# Shaping a nanobody against a clam dynein heavy chain

The target was dynein axonemal heavy chain 2-like from the clam Mercenaria mercenaria, and the sequence used may represent one domain of it. The site was a largely helical surface mixing acidic, basic and nonpolar side chains.

Target sequence: MEGSGKPVEHDRRMSIISQASMAVSQLPKGNLQEIKSYAKPPEAVKEVLSAAMLLLGHQESEVNWKMVQKCLAKLGEESLQQRVADMDLEKIPQKNIEKAKAILSKYDEDKIAKVSLAVKAIYVWVDAVTEY

Starting nanobody: EVQLVESGGGLVQPGGSLRLSCAASGFNFMLFPMSWVRQAPGKGLEWVATISDFRGRTDYVDSVQGRFTISRDNAKKSLYLQMNSLRAEDTAVYYCARHNIGSKTRSLDFDKRGQGTLVTVSS

Here is the predicted structure of the unmutated complex.
Amino acid sequence: MEGSGKPVEHDRRMSIISQASMAVSQLPKGNLQEIKSYAKPPEAVKEVLSAAMLLLGHQESEVNWKMVQKCLAKLGEESLQQRVADMDLEKIPQKNIEKAKAILSKYDEDKIAKVSLAVKAIYVWVDAVTEY
Amino acid sequence: EVQLVESGGGLVQPGGSLRLSCAASGFNFMLFPMSWVRQAPGKGLEWVATISDFRGRTDYVDSVQGRFTISRDNAKKSLYLQMNSLRAEDTAVYYCARHNIGSKTRSLDFDKRGQGTLVTVSS
Repeated sequence: MEGSGKPVEHDRRMSIISQASMAVSQLPKGNLQEIKSYAKPPEAVKEVLSAAMLLLGHQESEVNWKMVQKCLAKLGEESLQQRVADMDLEKIPQKNIEKAKAILSKYDEDKIAKVSLAVKAIYVWVDAVTEY
Repeated sequence: EVQLVESGGGLVQPGGSLRLSCAASGFNFMLFPMSWVRQAPGKGLEWVATISDFRGRTDYVDSVQGRFTISRDNAKKSLYLQMNSLRAEDTAVYYCARHNIGSKTRSLDFDKRGQGTLVTVSS
């Protein structure tokens, strides 16, 4: 394990991603309902959720607030929580990762937390995945 | 077209300092992890240091830890290597390298490299 240096760092990055995915998967239903209820969300909320949709494989042209609201309303295997838990990091399109990183670079965690703790959890997940 | 242009190399005595610069163009610089790699005379490439994307996390090969500092200025699209306490073993051509998004950064796994700048550490 020590000989390459890569296995130790990879395990640490995977642990960070697992923790962030867990936090999203455990978001209270009420917190997601609050986000979904925005008719015209704060720009930071819209952008962070858009970055998350890109990492989940959606094309940029398909991502808008109405699509995000529909995603947040889904239950079971199609829920945001389950999709995050089941995601294959190796299959995320490189162009989607780049666009998610560009969005992420505009915001810091503290600013997001002041808007919504649920959106903060999603931000932390986006941050972890784009650093993988 | 992606371009990386190194500068700042030269002749310096042991214990001296140099600051290397790399001017980047043709891509969204702040989104890409960047490295310095080097090739000593008669040897293969060696990874020296990496700085992550805009998040700015740094990592170094053991032999330069504490002596070299990698940094970036995203507004100027520039990468730097401050080299202090130079030793004869640091003599090499130093290359600025860009890693692909999602590739391994503590490595020689890069997709673009400049022409290099020569650092000679000699009495």

All structures and binding effects described here were predicted by computation, not measured. Residues are numbered sequentially along each chain, without an antibody numbering scheme.

In the starting model, the binder's L31 in CDR1 and D53 and F54 in CDR2 gathered around target K101. Binder R55 and R57 reached the stretch from target D127 to E131, while I101 in CDR3 met target Q94, I97 and E98.

## Step 1: L31→W + D53→Q

These replacements were predicted to impair binding severely. Binder L31 had rested against target E98, K101 and A102, with a backbone hydrogen bond to K101, and binder D53 had formed a salt bridge with that lysine. The variant could not be placed reliably. Added bulk, lost charge or both may have been responsible.

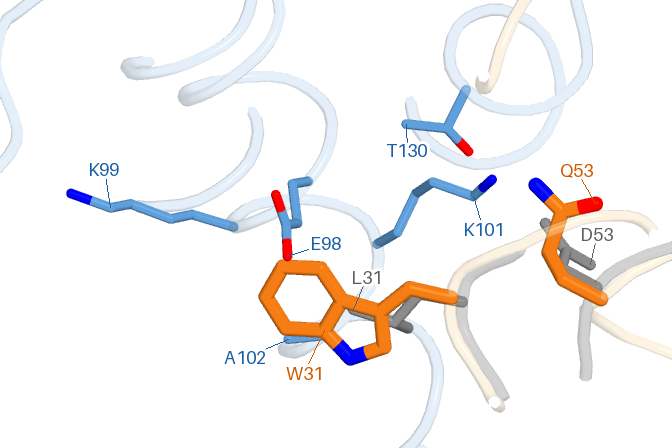
Binder L31→W + D53→Q near target E98, K101 and A102, with old side chains gray, new ones orange and target residues blue. Throughout, dashed lines are the polar contacts of just the one model drawn; the text goes by what most predictions agree on, which may be fewer bonds.

## Step 2: R55→S + R57→T

Exchanging both arginines for small polar residues brought a large predicted loss. Binder R55 had made a salt bridge with target D127 and hydrogen bonds to D127 and T130, while binder R57 had paired with target E131. No dependable binding geometry emerged, probably because serine and threonine lacked the reach and charge to engage this acidic patch.

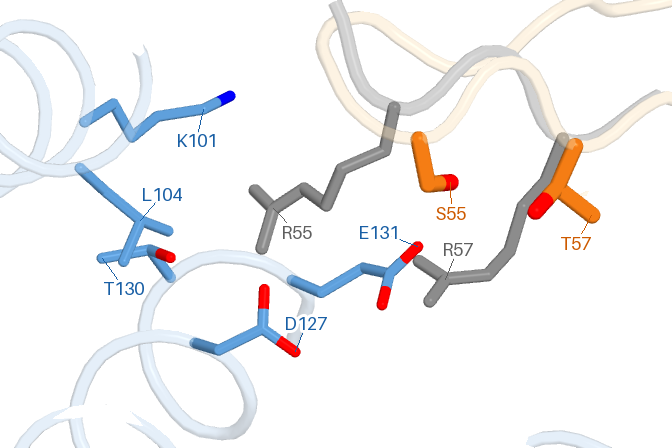
Binder R55→S + R57→T beside target D127, T130 and E131.

## Step 3: S103→H

Histidine at this CDR3 position ranked better, and the variant became the running best. Serine had made no lasting contact, whereas histidine lay against target Y132. Its larger, flat ring plausibly supplied a packing surface that serine could not offer the tyrosine.

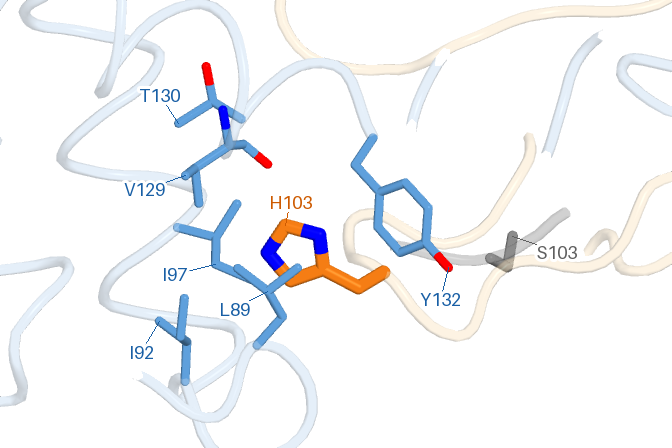
Binder S103→H near target L89, I92 and Y132.

## Step 4: F54→I + H103→A

The pair ranked worse than the running best. Binder F54 had covered target K101, L104 and S105, but the nanobody now sat differently, with I54 against target Q19 and A20. Binder A103 did not keep the contact with target Y132. Losing either ring could have contributed.

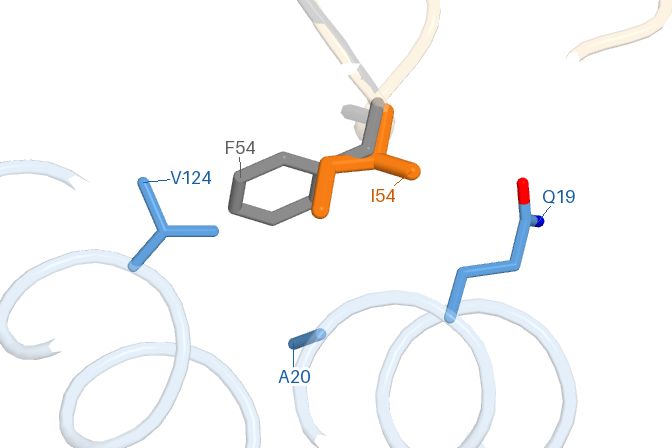
Binder F54→I with target Q19, A20 and V124.

## Step 5: P33→R

This CDR1 replacement gave a large predicted loss. Proline had only grazed target K101, and the arginine variant had no reliable placement. A long side chain may have crowded the interface or altered the loop, with repulsion from the lysine a possible further cost.

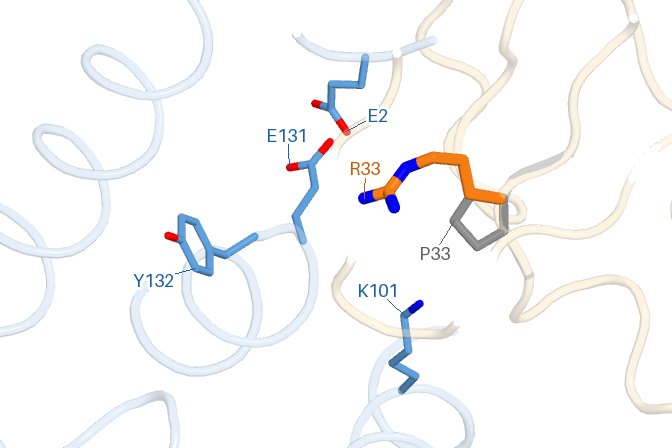
Binder P33→R near target K101, E131 and Y132.

## Step 6: F54→W

Tryptophan was predicted to improve binding and joined H103 in the running best. It touched the same target residues as phenylalanine: K101, L104 and S105. The broader ring probably covered the leucine and the hydrocarbon part of the lysine more fully, improving the fit without needing new partners.

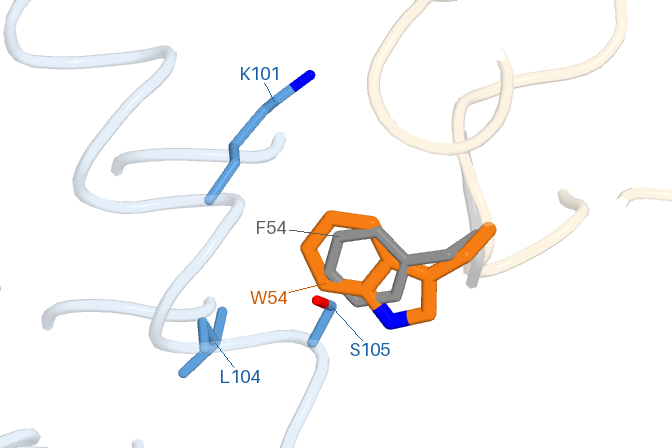
Binder F54→W beside target K101, L104 and S105.

## Step 7: F32→K

Lysine at this CDR1 position ranked worse. Phenylalanine had brushed target E98, yet lysine made no persistent contact despite its complementary charge. Elsewhere, binder D53 gained packing against target K101, while binder R55 lost its hydrogen bond to the backbone of target T130. The ring may therefore have helped position the neighbouring loops.

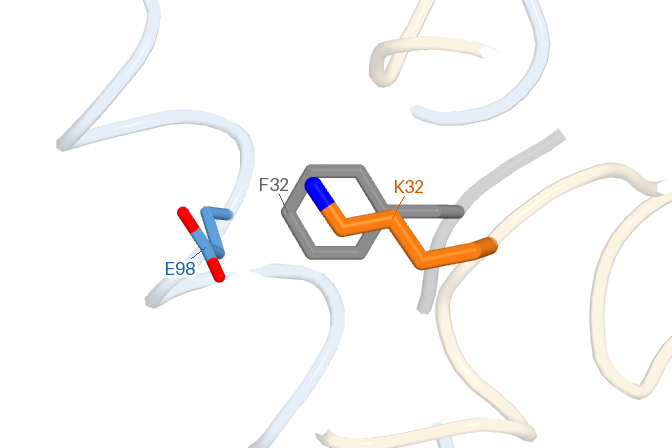
Binder F32→K near target E98.

## Step 8: I101→R + G102→E

Together these CDR3 replacements gave a predicted gain, and both entered the running best. Binder I101 had lain against target Q94, E98 and K101, whereas arginine hydrogen-bonded to the backbone of target L89 and leaned on I97. Binder G102 had only skimmed target K101 and Y132, whereas glutamate packed against target E131 and formed a backbone-to-backbone hydrogen bond with Y132.

The nanobody also shifted. Binder F32 settled against target E98, binder N100 met target Q94, and binder H103 hydrogen-bonded to target E90, while binder R57 moved away from the like charge of target R13. The benefit may have come from this overall reseating, and it could not be assigned to either replacement alone.

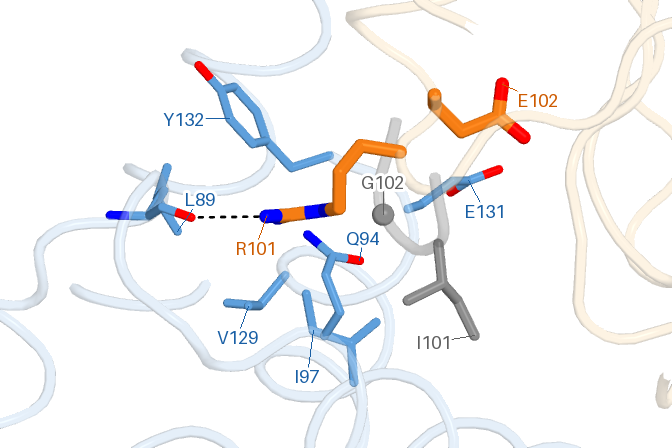
Binder I101→R + G102→E among target L89, I97, E131 and Y132.

## Step 9: D53→P + R101→I

This variant ranked far worse. It gave up the aspartate that paired with target K101 and the arginine that reached target L89, and no trustworthy complex resulted. Isoleucine had been tolerated in earlier designs, so proline, which removes charge and constrains the backbone, was the likelier cause, although its effect was not isolated.

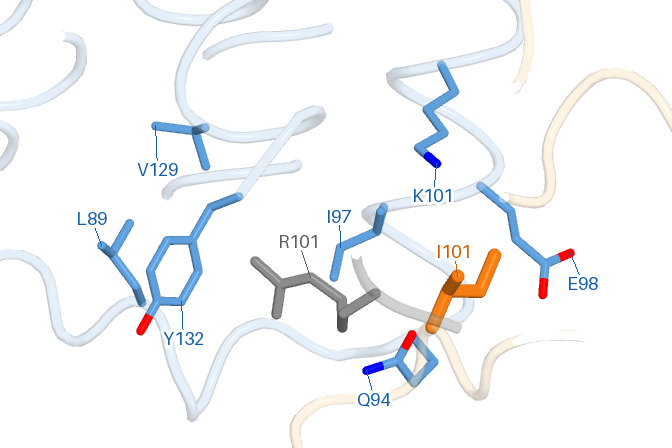
Binder R101→I near target L89, Q94 and I97.

## Step 10: L31→D

Aspartate was predicted to impair binding greatly. Leucine had nestled against target K101 and A102 while hydrogen-bonding to K101 through the backbone. The variant's position was uncertain, even though an acid might seem a natural partner for lysine. This spot appeared to need nonpolar packing more than another charge.

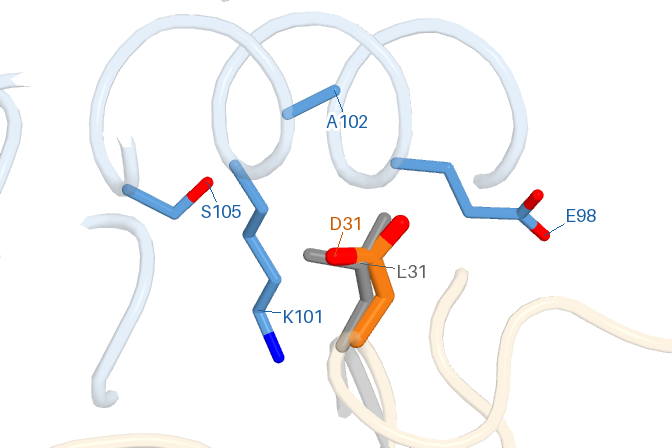
Binder L31→D beside target E98, K101 and A102.

## Step 11: D59→W + H103→M

Predicted binding was essentially unchanged, and neither replacement was kept. Binder D59 had scarcely reached target K6, whereas tryptophan rested on target E9. Methionine preserved histidine's packing with target R13 and Y132 and added H10, but lost the hydrogen bond to target E90.

Elsewhere, binder R101 gained a hydrogen bond to the backbone of target I92, binder R57 stopped packing against target E131, and binder R106 no longer held its charge near target K6. Gains and losses may have cancelled.

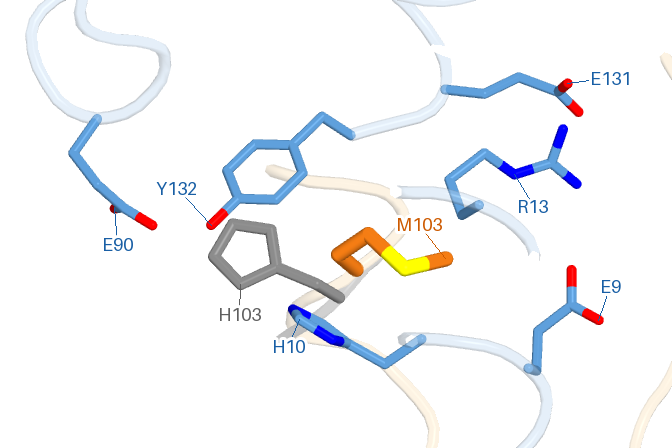
Binder H103→M among target H10, R13, E90 and Y132.

## Step 12: R55→S

On its own, this replacement caused a large predicted loss. Arginine had bridged to the charge of target D127, hydrogen-bonded to the backbones of D127 and T130 and to the T130 side chain, and lain against target E131. With serine, no convincing arrangement was found. Binder R57 was still present, so losing R55 alone could account for a result like that of step 2.

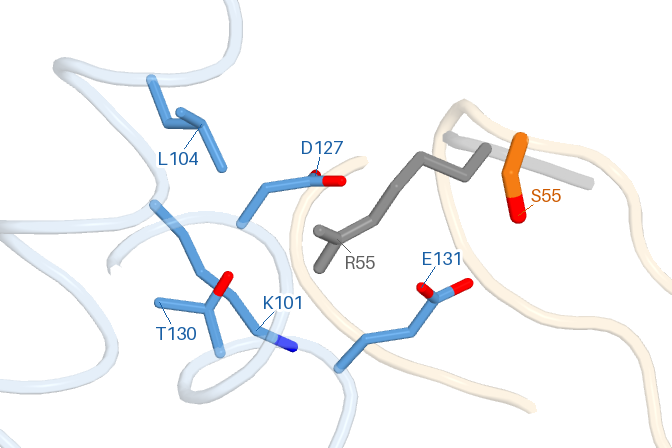
Binder R55→S near target D127, T130 and E131.

## Step 13: P33→Y

Tyrosine ranked far worse than proline. Where proline had lightly touched target K101, tyrosine made only glancing contact with target R13, K101 and E131, and the nanobody shifted. Binder F32 and N100 lost their packing, and binder R57 again approached the positive target R13. Binder R101 traded its hydrogen bond to target L89 for packing and a salt bridge with target E98. Together with step 5, this suggested that position 33 had little room for bulk or depended on proline's rigidity.

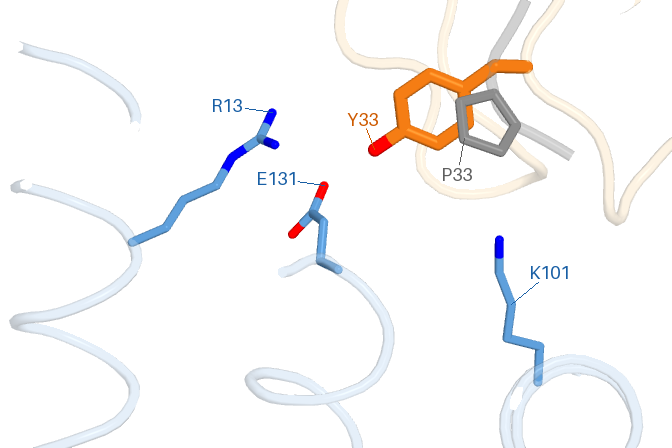
Binder P33→Y with target R13, K101 and E131.

## Step 14: W54→T

Threonine brought a steep predicted loss. Without the tryptophan over target K101, L104 and S105, the model could not settle on a binding mode. A small polar side chain probably left most of that helical patch uncovered.

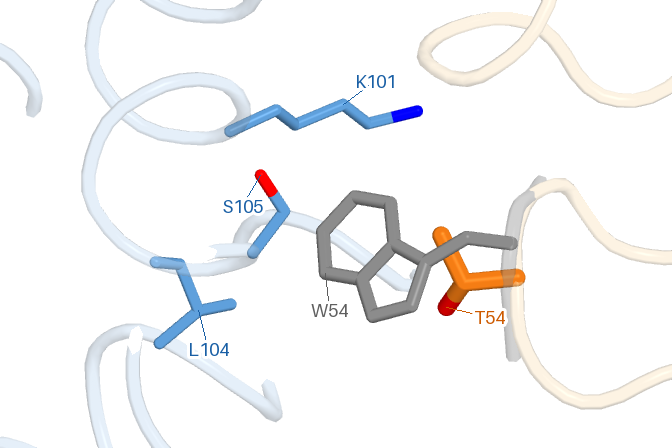
Binder W54→T beside target K101, L104 and S105.

## Step 15: R55→E

Reversing this charge was predicted to impair binding severely, and the variant lacked a credible placement. Arginine had sat close to the positive target K101, which glutamate might have suited. However, glutamate would also face target D127 and E131 and could not donate arginine's hydrogen bonds. Those interactions apparently mattered more.

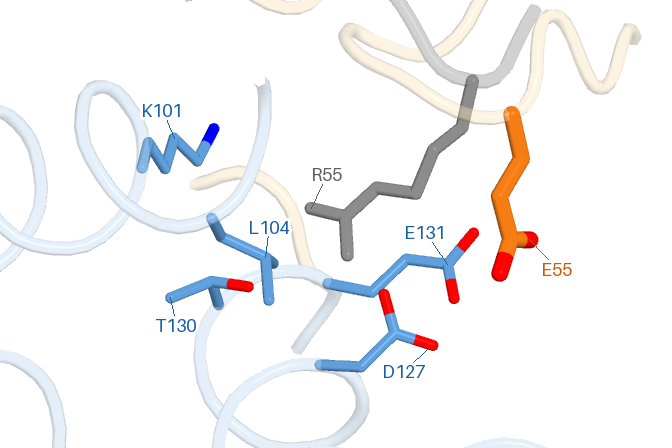
Binder R55→E near target K101, D127 and E131.

## Step 16: D53→P + R55→S

The combination ranked far worse. It removed the side chains that formed salt bridges with target K101 and D127, leaving no well-defined complex. Because R55→S alone had already produced a large predicted loss, this step revealed little about the proline.

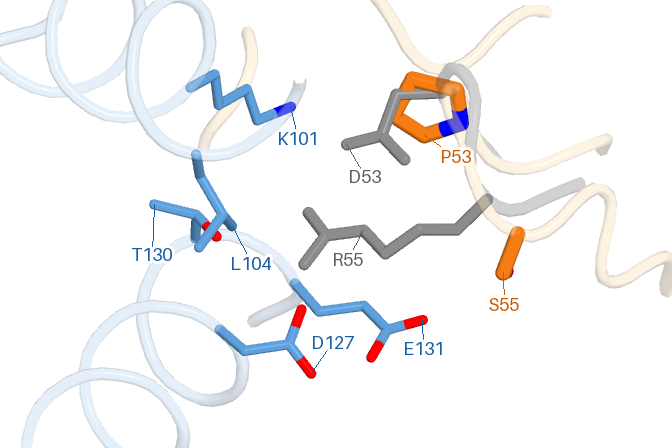
Binder D53→P + R55→S with target K101, D127 and T130.

## Step 17: W54→I

Isoleucine gave a large predicted loss. Tryptophan had spread across target K101, L104 and S105, and the variant could not be positioned with confidence. Read alongside steps 4, 6 and 14, this implied that being nonpolar was insufficient and that a broad aromatic face fitted best.

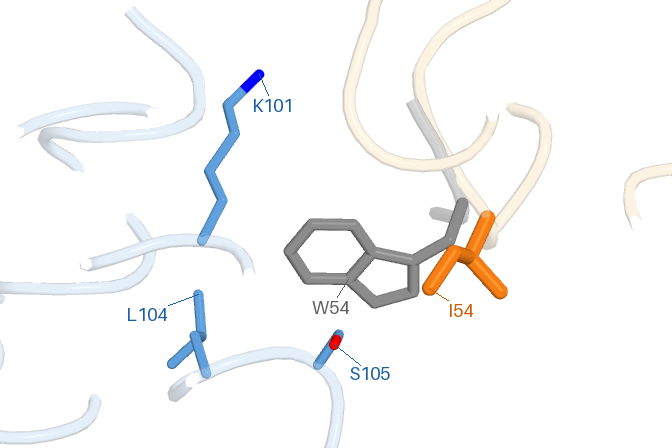
Binder W54→I near target K101, L104 and S105.

## Step 18: D53→I + R55→K

These replacements were predicted to impair binding greatly, and no reliable complex emerged. Isoleucine could not reproduce aspartate's salt bridge with target K101. Lysine kept the positive charge but lacked the flat guanidinium group with which arginine had bonded to target D127 and T130. Either change might have been enough.

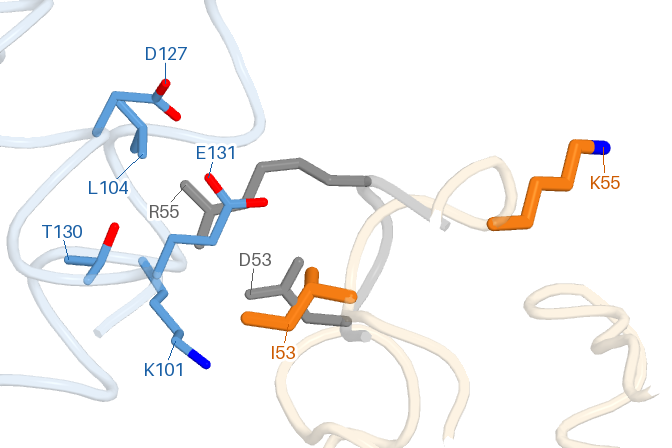
Binder D53→I + R55→K beside target K101, D127 and T130.

## The best design and what the target favors

The best design came from step 8 and carried F54→W + I101→R + G102→E + S103→H. It ranked far better than the start, and its interface was predicted with confidence.

Final nanobody: EVQLVESGGGLVQPGGSLRLSCAASGFNFMLFPMSWVRQAPGKGLEWVATISDWRGRTDYVDSVQGRFTISRDNAKKSLYLQMNSLRAEDTAVYYCARHNREHKTRSLDFDKRGQGTLVTVSS

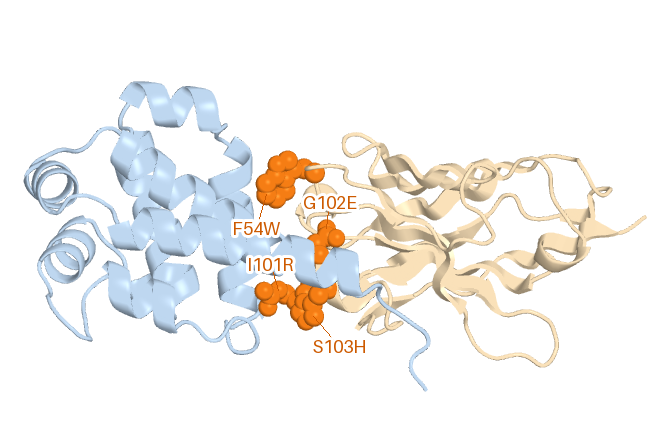
The whole final complex, with the target pale blue, the binder pale orange and side chains that differ from the start as orange spheres.

The predictions favored a binder that surrounded target K101 with a nonpolar leucine at position 31, an aspartate at 53 and a large aromatic at 54, preferably tryptophan. They also favored arginines at binder positions 55 and 57, facing target D127, T130 and E131. The evidence was firmest for binder L31, W54 and R55, since D53 and R57 were changed only in combinations.

In CDR3, the models preferred binder R101 and E102 together, bonded to the target backbone at L89 and Y132. Binder position 103 suited a side chain able to pack against target Y132, either histidine or possibly methionine.

The predictions argued against shrinking binder position 54, removing or reversing the charge at 55, placing aspartate at 31 or lysine at 32, and replacing P33 with a bulky residue. An opposite charge nearby on the target did not by itself justify giving up existing packing or hydrogen bonds.